A glutamate in a loop just past the end of a helix was the landmark of this site on the target, a DUF7344 domain-containing protein from Halobacteria. The binder was a helical minibinder of 91 residues.

Target sequence: MTDDELPDDWAAPPTADEGTRRRLDALLSLLADRRRRDLLYHLETVELTDVGTLAPKVASVSEGASIDDISPDVLQQVQIDLVHVQLPKLADIGAIEYDRRSEMIRCRTLPPMLGQLVDCCRDIEAAET

Starting binder: SRFEEAAEARELLKKNPEVVERIKEQIKKPNNRPLSKEEFERLMADILKDVKDEKDAERLFKIFSSSYKRFAKEGIRRKQFLRKLLGYYLN

A model of the two together, with the target as the first chain:
Amino acid sequence: MTDDELPDDWAAPPTADEGTRRRLDALLSLLADRRRRDLLYHLETVELTDVGTLAPKVASVSEGASIDDISPDVLQQVQIDLVHVQLPKLADIGAIEYDRRSEMIRCRTLPPMLGQLVDCCRDIEAAET
Amino acid sequence: SRFEEAAEARELLKKNPEVVERIKEQIKKPNNRPLSKEEFERLMADILKDVKDEKDAERLFKIFSSSYKRFAKEGIRRKQFLRKLLGYYLN
Repeated sequence: MTDDELPDDWAAPPTADEGTRRRLDALLSLLADRRRRDLLYHLETVELTDVGTLAPKVASVSEGASIDDISPDVLQQVQIDLVHVQLPKLADIGAIEYDRRSEMIRCRTLPPMLGQLVDCCRDIEAAET
Repeated sequence: SRFEEAAEARELLKKNPEVVERIKEQIKKPNNRPLSKEEFERLMADILKDVKDEKDAERLFKIFSSSYKRFAKEGIRRKQFLRKLLGYYLN
């Protein structure tokens, strides 16, 4: 037995199981990307969409410009990022169904932990305006 | 189709802006539990109560009910569903 029952300065840790804690780590890492948070906020307002509809909207937000002012090069860069990075990651975590061949996107109910985190992020970012 | 349904909902919401404002008010409330059928019906009664044209209210109710049925088995939470409804107007 140790003398002091270490560690007495550390507040009692949460009791969630290891799988839950790893899931939280993964979701926080995913949410550390501003573009991905903005995409999740938009997708919560959509049931069904596609890359062609989504890419101009993402580009408009990123550039702070109207859809009509987005250059073809910027639009292409956004499309590539959506198809190869963002949409596959969102599909992997269960936020969307993404058919790469048709480029159709079905927006699903967010898993509970992700939904809680997204709500928190949204409230913070809205208050910072 | 879903696209035709969405376009119709958008036009109905433009015609009835009080529905949009009530959706926004409901989003601000803290309750974010999974949305039961009973709570869905109470929510629709509140959101649609001041719609002057009864045909508009009936059509919005049918569109919103169809959306609820598609998400209900996934356990959609109250605020998530309300944001889907607001999306008809925003998009």

That glutamate, target E47, belonged to a surface that also included E44 and T45, the R108–L110 loop, and a helix bearing D119, R122 and D123. Every verdict on binding came from a computed assessment of a predicted structure, and nothing was measured. Each variant was made from the incumbent, the best design up to that point.

## Variant 1: E74A

Binder E74, on helix 4, formed a salt bridge with target R108 and lay against T109, hydrogen bonding to its side chain and backbone. Once E74A was introduced, the predicted interaction persisted essentially unaltered, and the starting design remained the incumbent. Alanine still touched target T109, and binder F71 gained a backbone hydrogen bond to that residue, which may have offset the lost polar contacts.

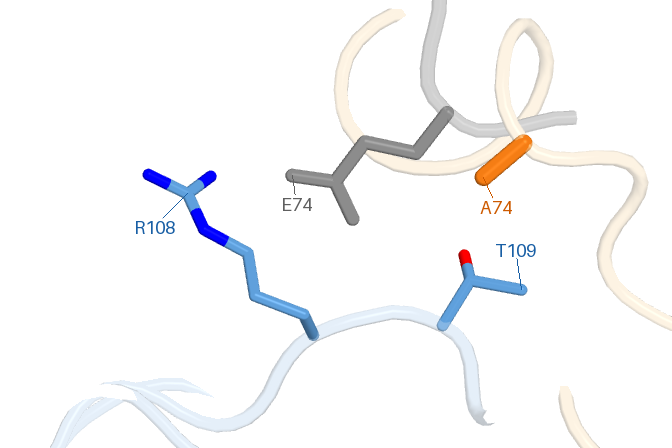
E74A beside target R108 and T109, with the old side chain gray, the new one orange and target residues blue. Here and below, any dashes link polar atoms that lie close in one sampled model; the text goes by what most predictions agree on, which may be fewer bonds.

## Variant 2: E74W and Q80R

Tryptophan replaced the same glutamate, while arginine replaced Q80 on helix 5, which only grazed target E44, T109, L110 and G115. The variant's modelled grip loosened. W74 rested on target R108 and T109, and R80 paired with E44 and D119, but binder I76 lost its contact with T109. The bulky indole may have displaced it, although neither substitution could be blamed individually.

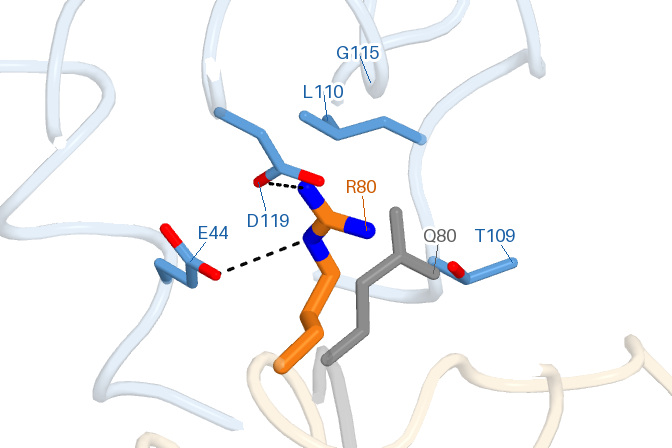
Q80R with target E44, T109, L110, G115 and D119.

## Variant 3: R70Q

Binder R70, on helix 4, lay along target E47 and formed a salt bridge with it. Built from the incumbent, the R70Q variant was predicted to be much the weaker binder. Glutamine still hydrogen bonded to E47, which suggested that a neutral partner was a poor substitute for arginine's charge and reach.

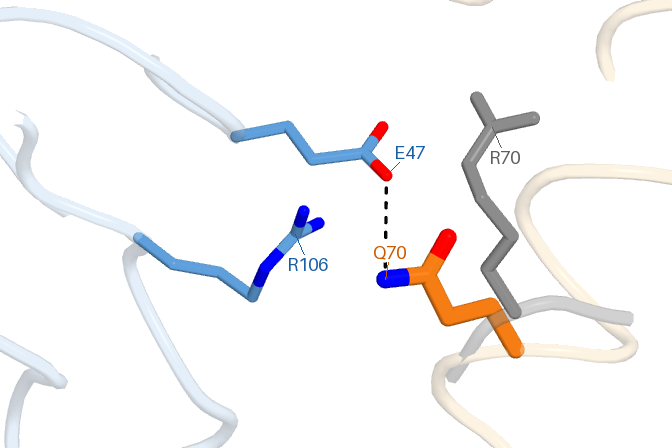
R70Q with target E47 and R106.

## Variant 4: F3I and I76V

Binder F3, on helix 1, touched target L48, and I76, in the loop between helices 4 and 5, sat against target T109. Together, F3I and I76V left an about equally good binder in the prediction. I3 had no consistent partner, V76 kept the T109 contact, and binder E74 gained a salt bridge to target R106. The L48 contact therefore looked dispensable, but neither substitution was kept.

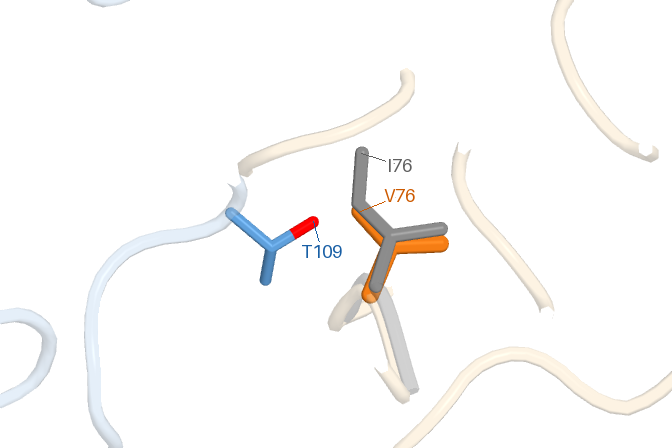
I76V with target T109.

## Variant 5: G87N

Binder G87, on helix 5, just brushed target T45. Once G87N was introduced, the computed interaction weakened sharply, and the binder could no longer be placed reliably. Glycine probably allowed the helix to approach the target more closely than an asparagine side chain would permit.

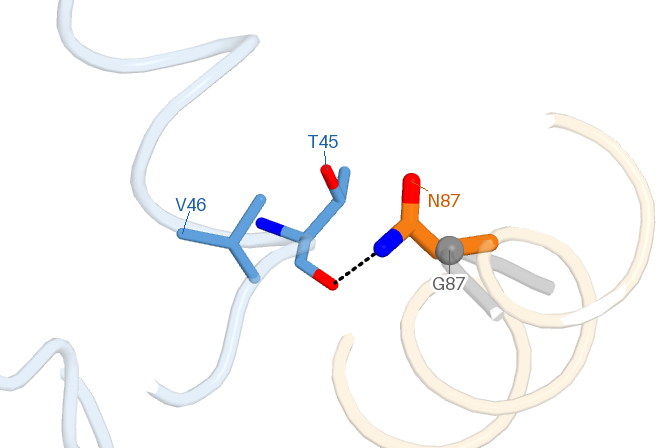
G87N with target T45 and V46.

## Variant 6: I76H

Histidine replaced the binder's loop isoleucine, which rested on target T109. The predicted grip of the I76H variant loosened greatly. H76 hardly reached T109, and binder F3 came away from target L48. A flat, polar ring apparently could not reproduce the fit of a branched aliphatic side chain.

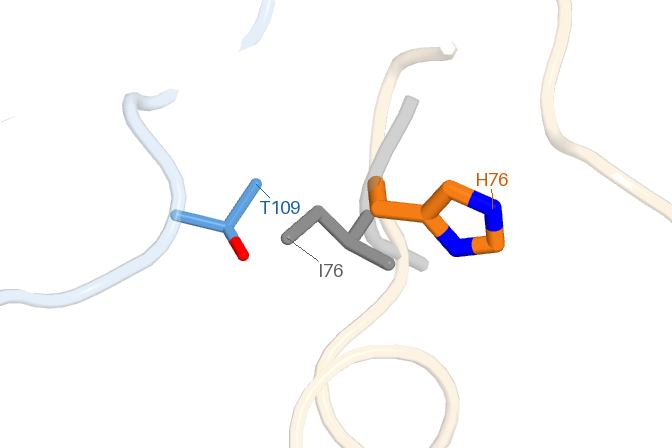
I76H with target T109.

## Variant 7: R70F and Q80R

R70F removed the binder arginine paired with target E47, while Q80R lengthened a side chain that skimmed target E44 and L110. This variant was by far the weaker predicted binder, with no dependable placement on the target. Losing the charge at position 70 was a plausible cause, given R70Q, but Q80R may have contributed.

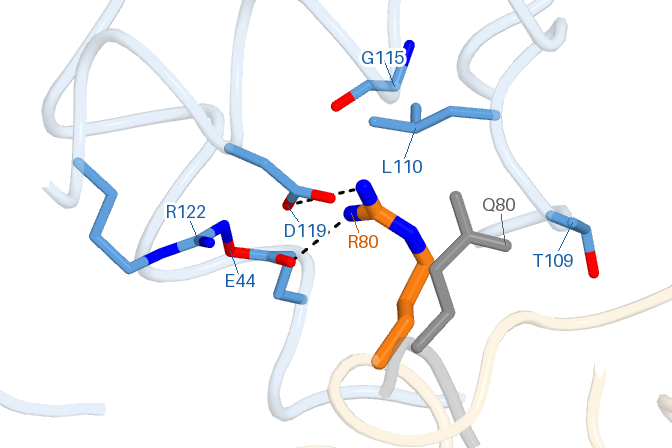
Q80R with target E44, T109, L110, G115, D119 and R122.

## Variant 8: N91W

The binder's last residue, N91, hydrogen bonded to the backbone and side chain of target T45. N91W left a much weaker binder in the model. Tryptophan lay against target H42, V46 and K57 and kept the bond to the T45 side chain, but the backbone bond disappeared, as did binder F3's contact with L48. The added surface seemingly did not repay the loss of a precise polar fit.

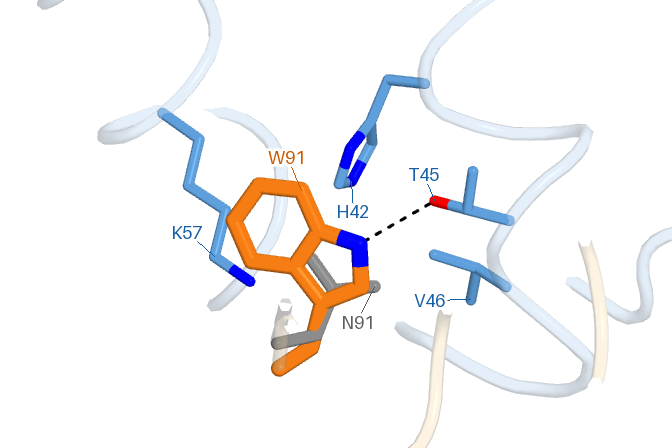
N91W with target H42, T45, V46 and K57.

## Variant 9: S67A and R83Y

Binder S67, on helix 4, scarcely met target E47. R83, on helix 5, formed salt bridges with target E44 and D119 but also pressed against the like-charged R122. Once S67A and R83Y were introduced, the predicted interaction strengthened, and this variant became the incumbent.

A67 made no lasting contact, while Y83 lay against target R122. Binder K79 gained a salt bridge to target D123, and binder N91 now touched V46. Relief of the repulsion between arginines was a likely reason, although this pair alone could not apportion the credit.

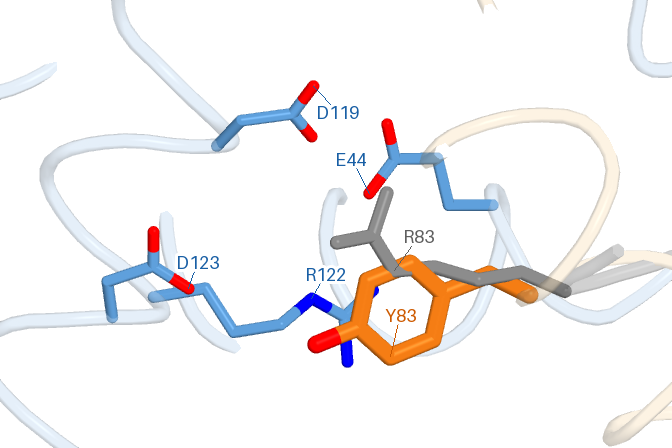
R83Y with target E44, D119, R122 and D123.

## Variant 10: L90V

Binder L90, at the end of helix 5, made only glancing contact with target T45. The modelled grip of the L90V variant loosened drastically, and no trustworthy arrangement of the complex emerged. So slight a contact did not explain the loss, though β-branched valine may have disturbed the end of the helix.

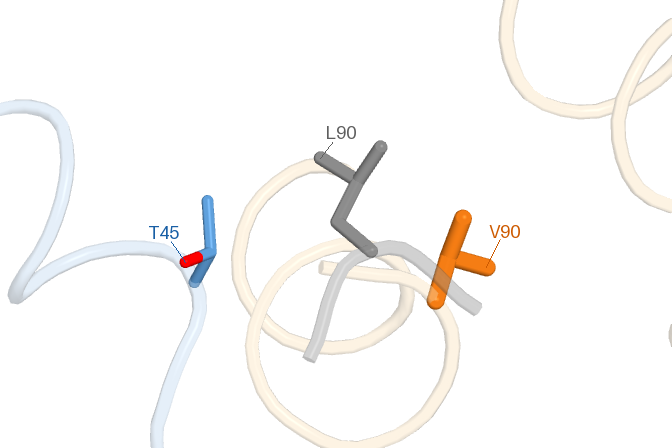
L90V near target T45, with the variant laid onto the earlier design's pose.

## Variant 11: R77S

Binder R77, in the loop before helix 5, leaned on target Q116. Built from the incumbent, the R77S variant was the stronger predicted binder and took its place, carrying S67A and R83Y along.

Serine itself had no steady partner. In another binder loop, N31 took over from N32 in hydrogen bonding to target D119, while R33 bonded to the backbone of target L110 and touched P112. The benefit was probably indirect, with the smaller, uncharged residue letting that loop settle differently.

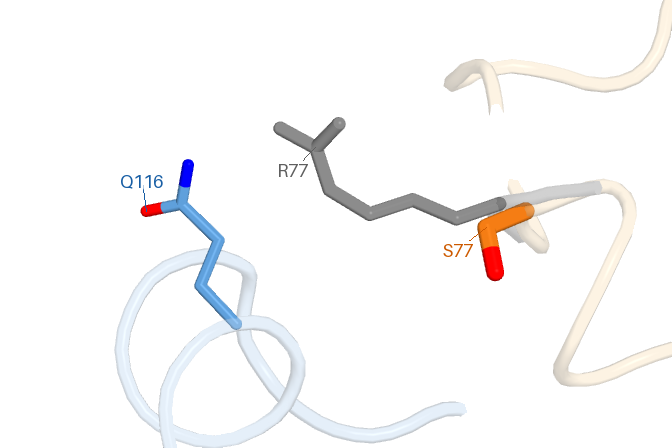
R77S with target Q116.

## Variant 12: Y83R

Binder Y83 now lay against target E44, T45 and R122, and this substitution restored the original arginine. Y83R left a far weaker binder by prediction. R83 regained its salt bridge to target D119 but again sat beside R122, and the contacts of binder N31 and R33 vanished. This isolated the value of tyrosine in the incumbent, plausibly as a way to cover R122 without repelling it.

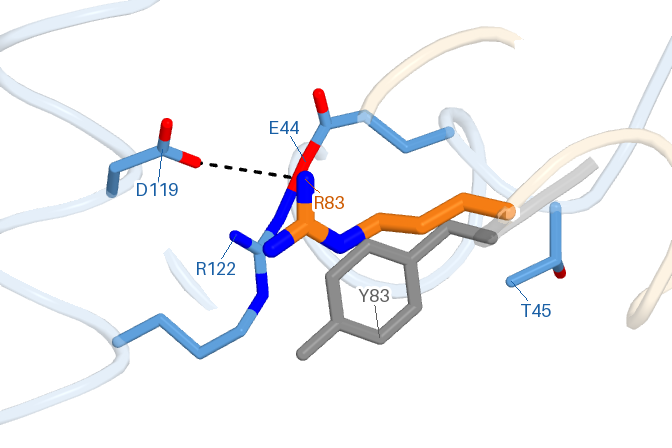
Y83R with target E44, T45, D119 and R122.

## Variant 13: I76T

Threonine preserved the branching of binder I76, the neighbour of target T109, while adding a hydroxyl. Once I76T was introduced, the computed interaction weakened. T76 still touched T109 and even hydrogen bonded to it, but binder N31 and R33 lost their contacts. The position seemed to favor a nonpolar surface over an extra hydrogen bond.

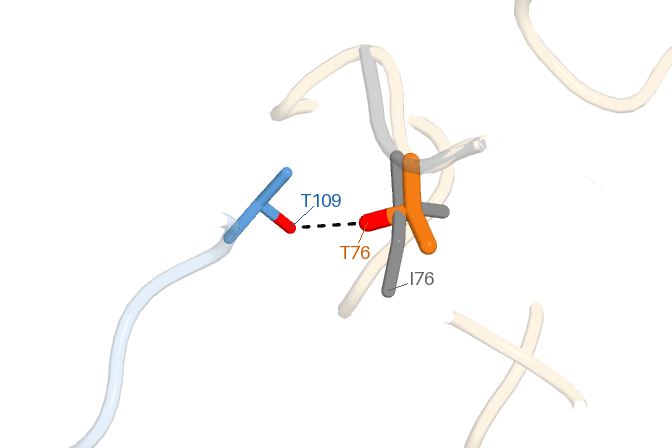
I76T with target T109.

## Variant 14: L90A and N91V

Binder L90 grazed target T45, and N91 by now hydrogen bonded to both T45 and K57. With L90A and N91V, the predicted grip loosened severely, and the binder's position became uncertain. Valine could not supply asparagine's side-chain hydrogen bonds, but both positions had already proved sensitive, so either substitution could have been responsible.

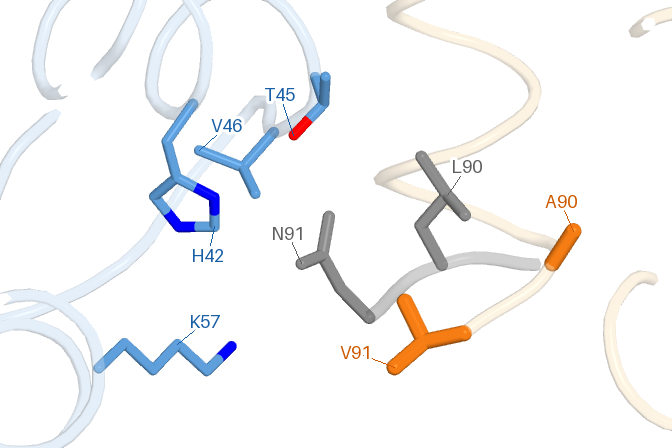
N91V and L90A with target H42, T45, V46 and K57.

## Variant 15: I76Q and G87H

Glutamine replaced binder I76 beside target T109, and histidine replaced G87, which passed close to target T45. The resulting variant was expected to bind far more weakly than the incumbent and had no convincing docked position. Polarity at 76 and bulk at 87 both echoed earlier losses, though their effects could not be separated here.

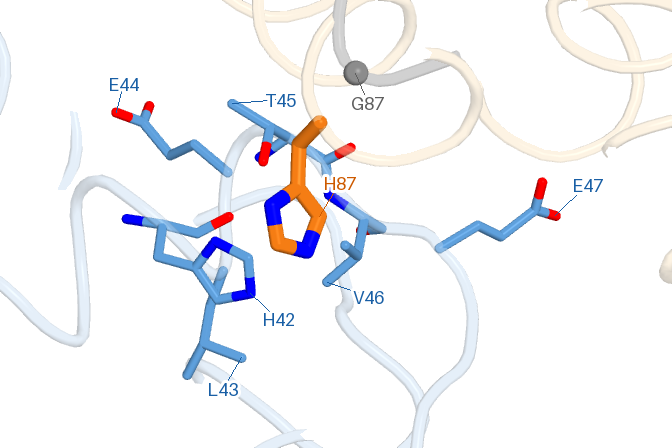
G87H laid onto the earlier design's pose, with target H42, L43, E44, T45, V46 and E47.

## Variant 16: E74I and Y83L

Binder E74 engaged target R108 and T109, while Y83 covered E44, T45 and R122. E74I and Y83L left a much weaker predicted binder, whose contacts could not be read with confidence. Since alanine had been tolerated at 74, the missing aromatic ring at 83 was one suspect, but a branched isoleucine might also have fitted poorly.

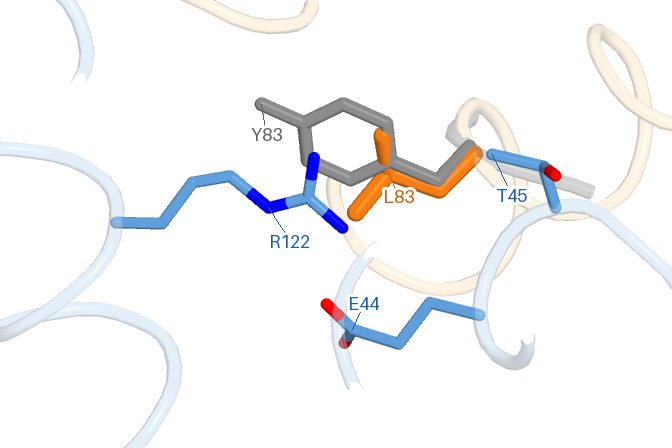
Y83L laid onto the earlier design's pose, with target E44, T45 and R122.

## Variant 17: Q80L and K84F

In the incumbent, binder Q80 touched target L110 and hydrogen bonded to its backbone. K84, a turn further along helix 5, bonded to the backbone of target L43, E44 and V46. Once Q80L and K84F were introduced, the modelled interaction weakened greatly, leaving no well-defined complex. Lysine had probably capped the carbonyls at the end of the target helix, and neither hydrophobic replacement could offer a side-chain hydrogen bond.

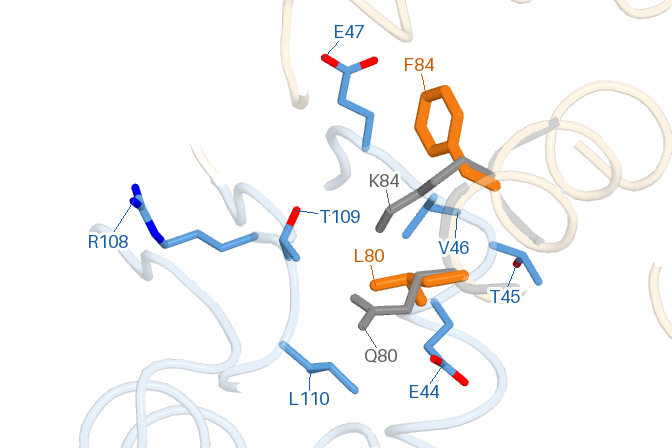
K84F and Q80L laid onto the earlier design's pose, with target E44–E47 and R108–L110.

## The final design

The best design was variant 11, which carried S67A, R77S and R83Y. It was predicted to bind better than the starting design, with a confidently modelled interface.

Final binder: SRFEEAAEARELLKKNPEVVERIKEQIKKPNNRPLSKEEFERLMADILKDVKDEKDAERLFKIFSSAYKRFAKEGISRKQFLYKLLGYYLN

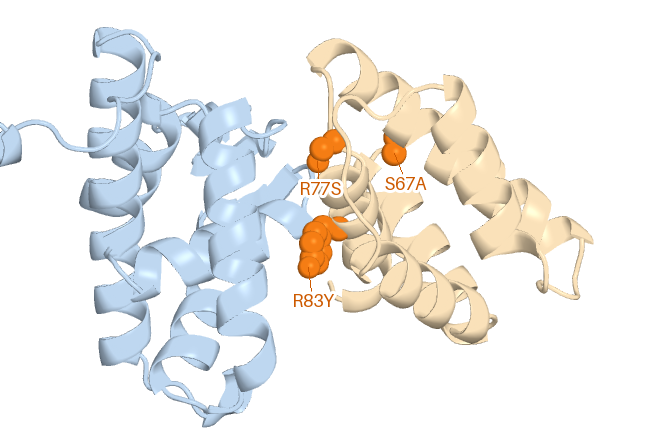
The whole final complex, with the target pale blue, the binder pale orange and the side chains that differ from the start as orange spheres.

## What this target wants from a binder

The predictions favored a long, positively charged side chain at binder position 70, facing target E47, and tyrosine at 83, where arginine met the like charge of target R122. Against target T109 they preferred a branched, nonpolar residue at 76, with isoleucine retained and valine apparently tolerated. Next door at 77, serine did better than arginine.

Around target T45, the models favored keeping the binder's glycine at 87, leucine at 90 and hydrogen-bonding asparagine at 91. They also favored the backbone-binding donors Q80 and K84, though these were changed only in double substitutions. Binder E74 tolerated alanine, and F3 appeared replaceable.

The changes to avoid, by these predictions, were neutralizing position 70, making 76 polar, adding bulk at 87 and trading hydrogen bonds to the target backbone for hydrophobic surface. New contacts did not guarantee stronger predicted binding, and some residues that hardly touched the target were among the least forgiving.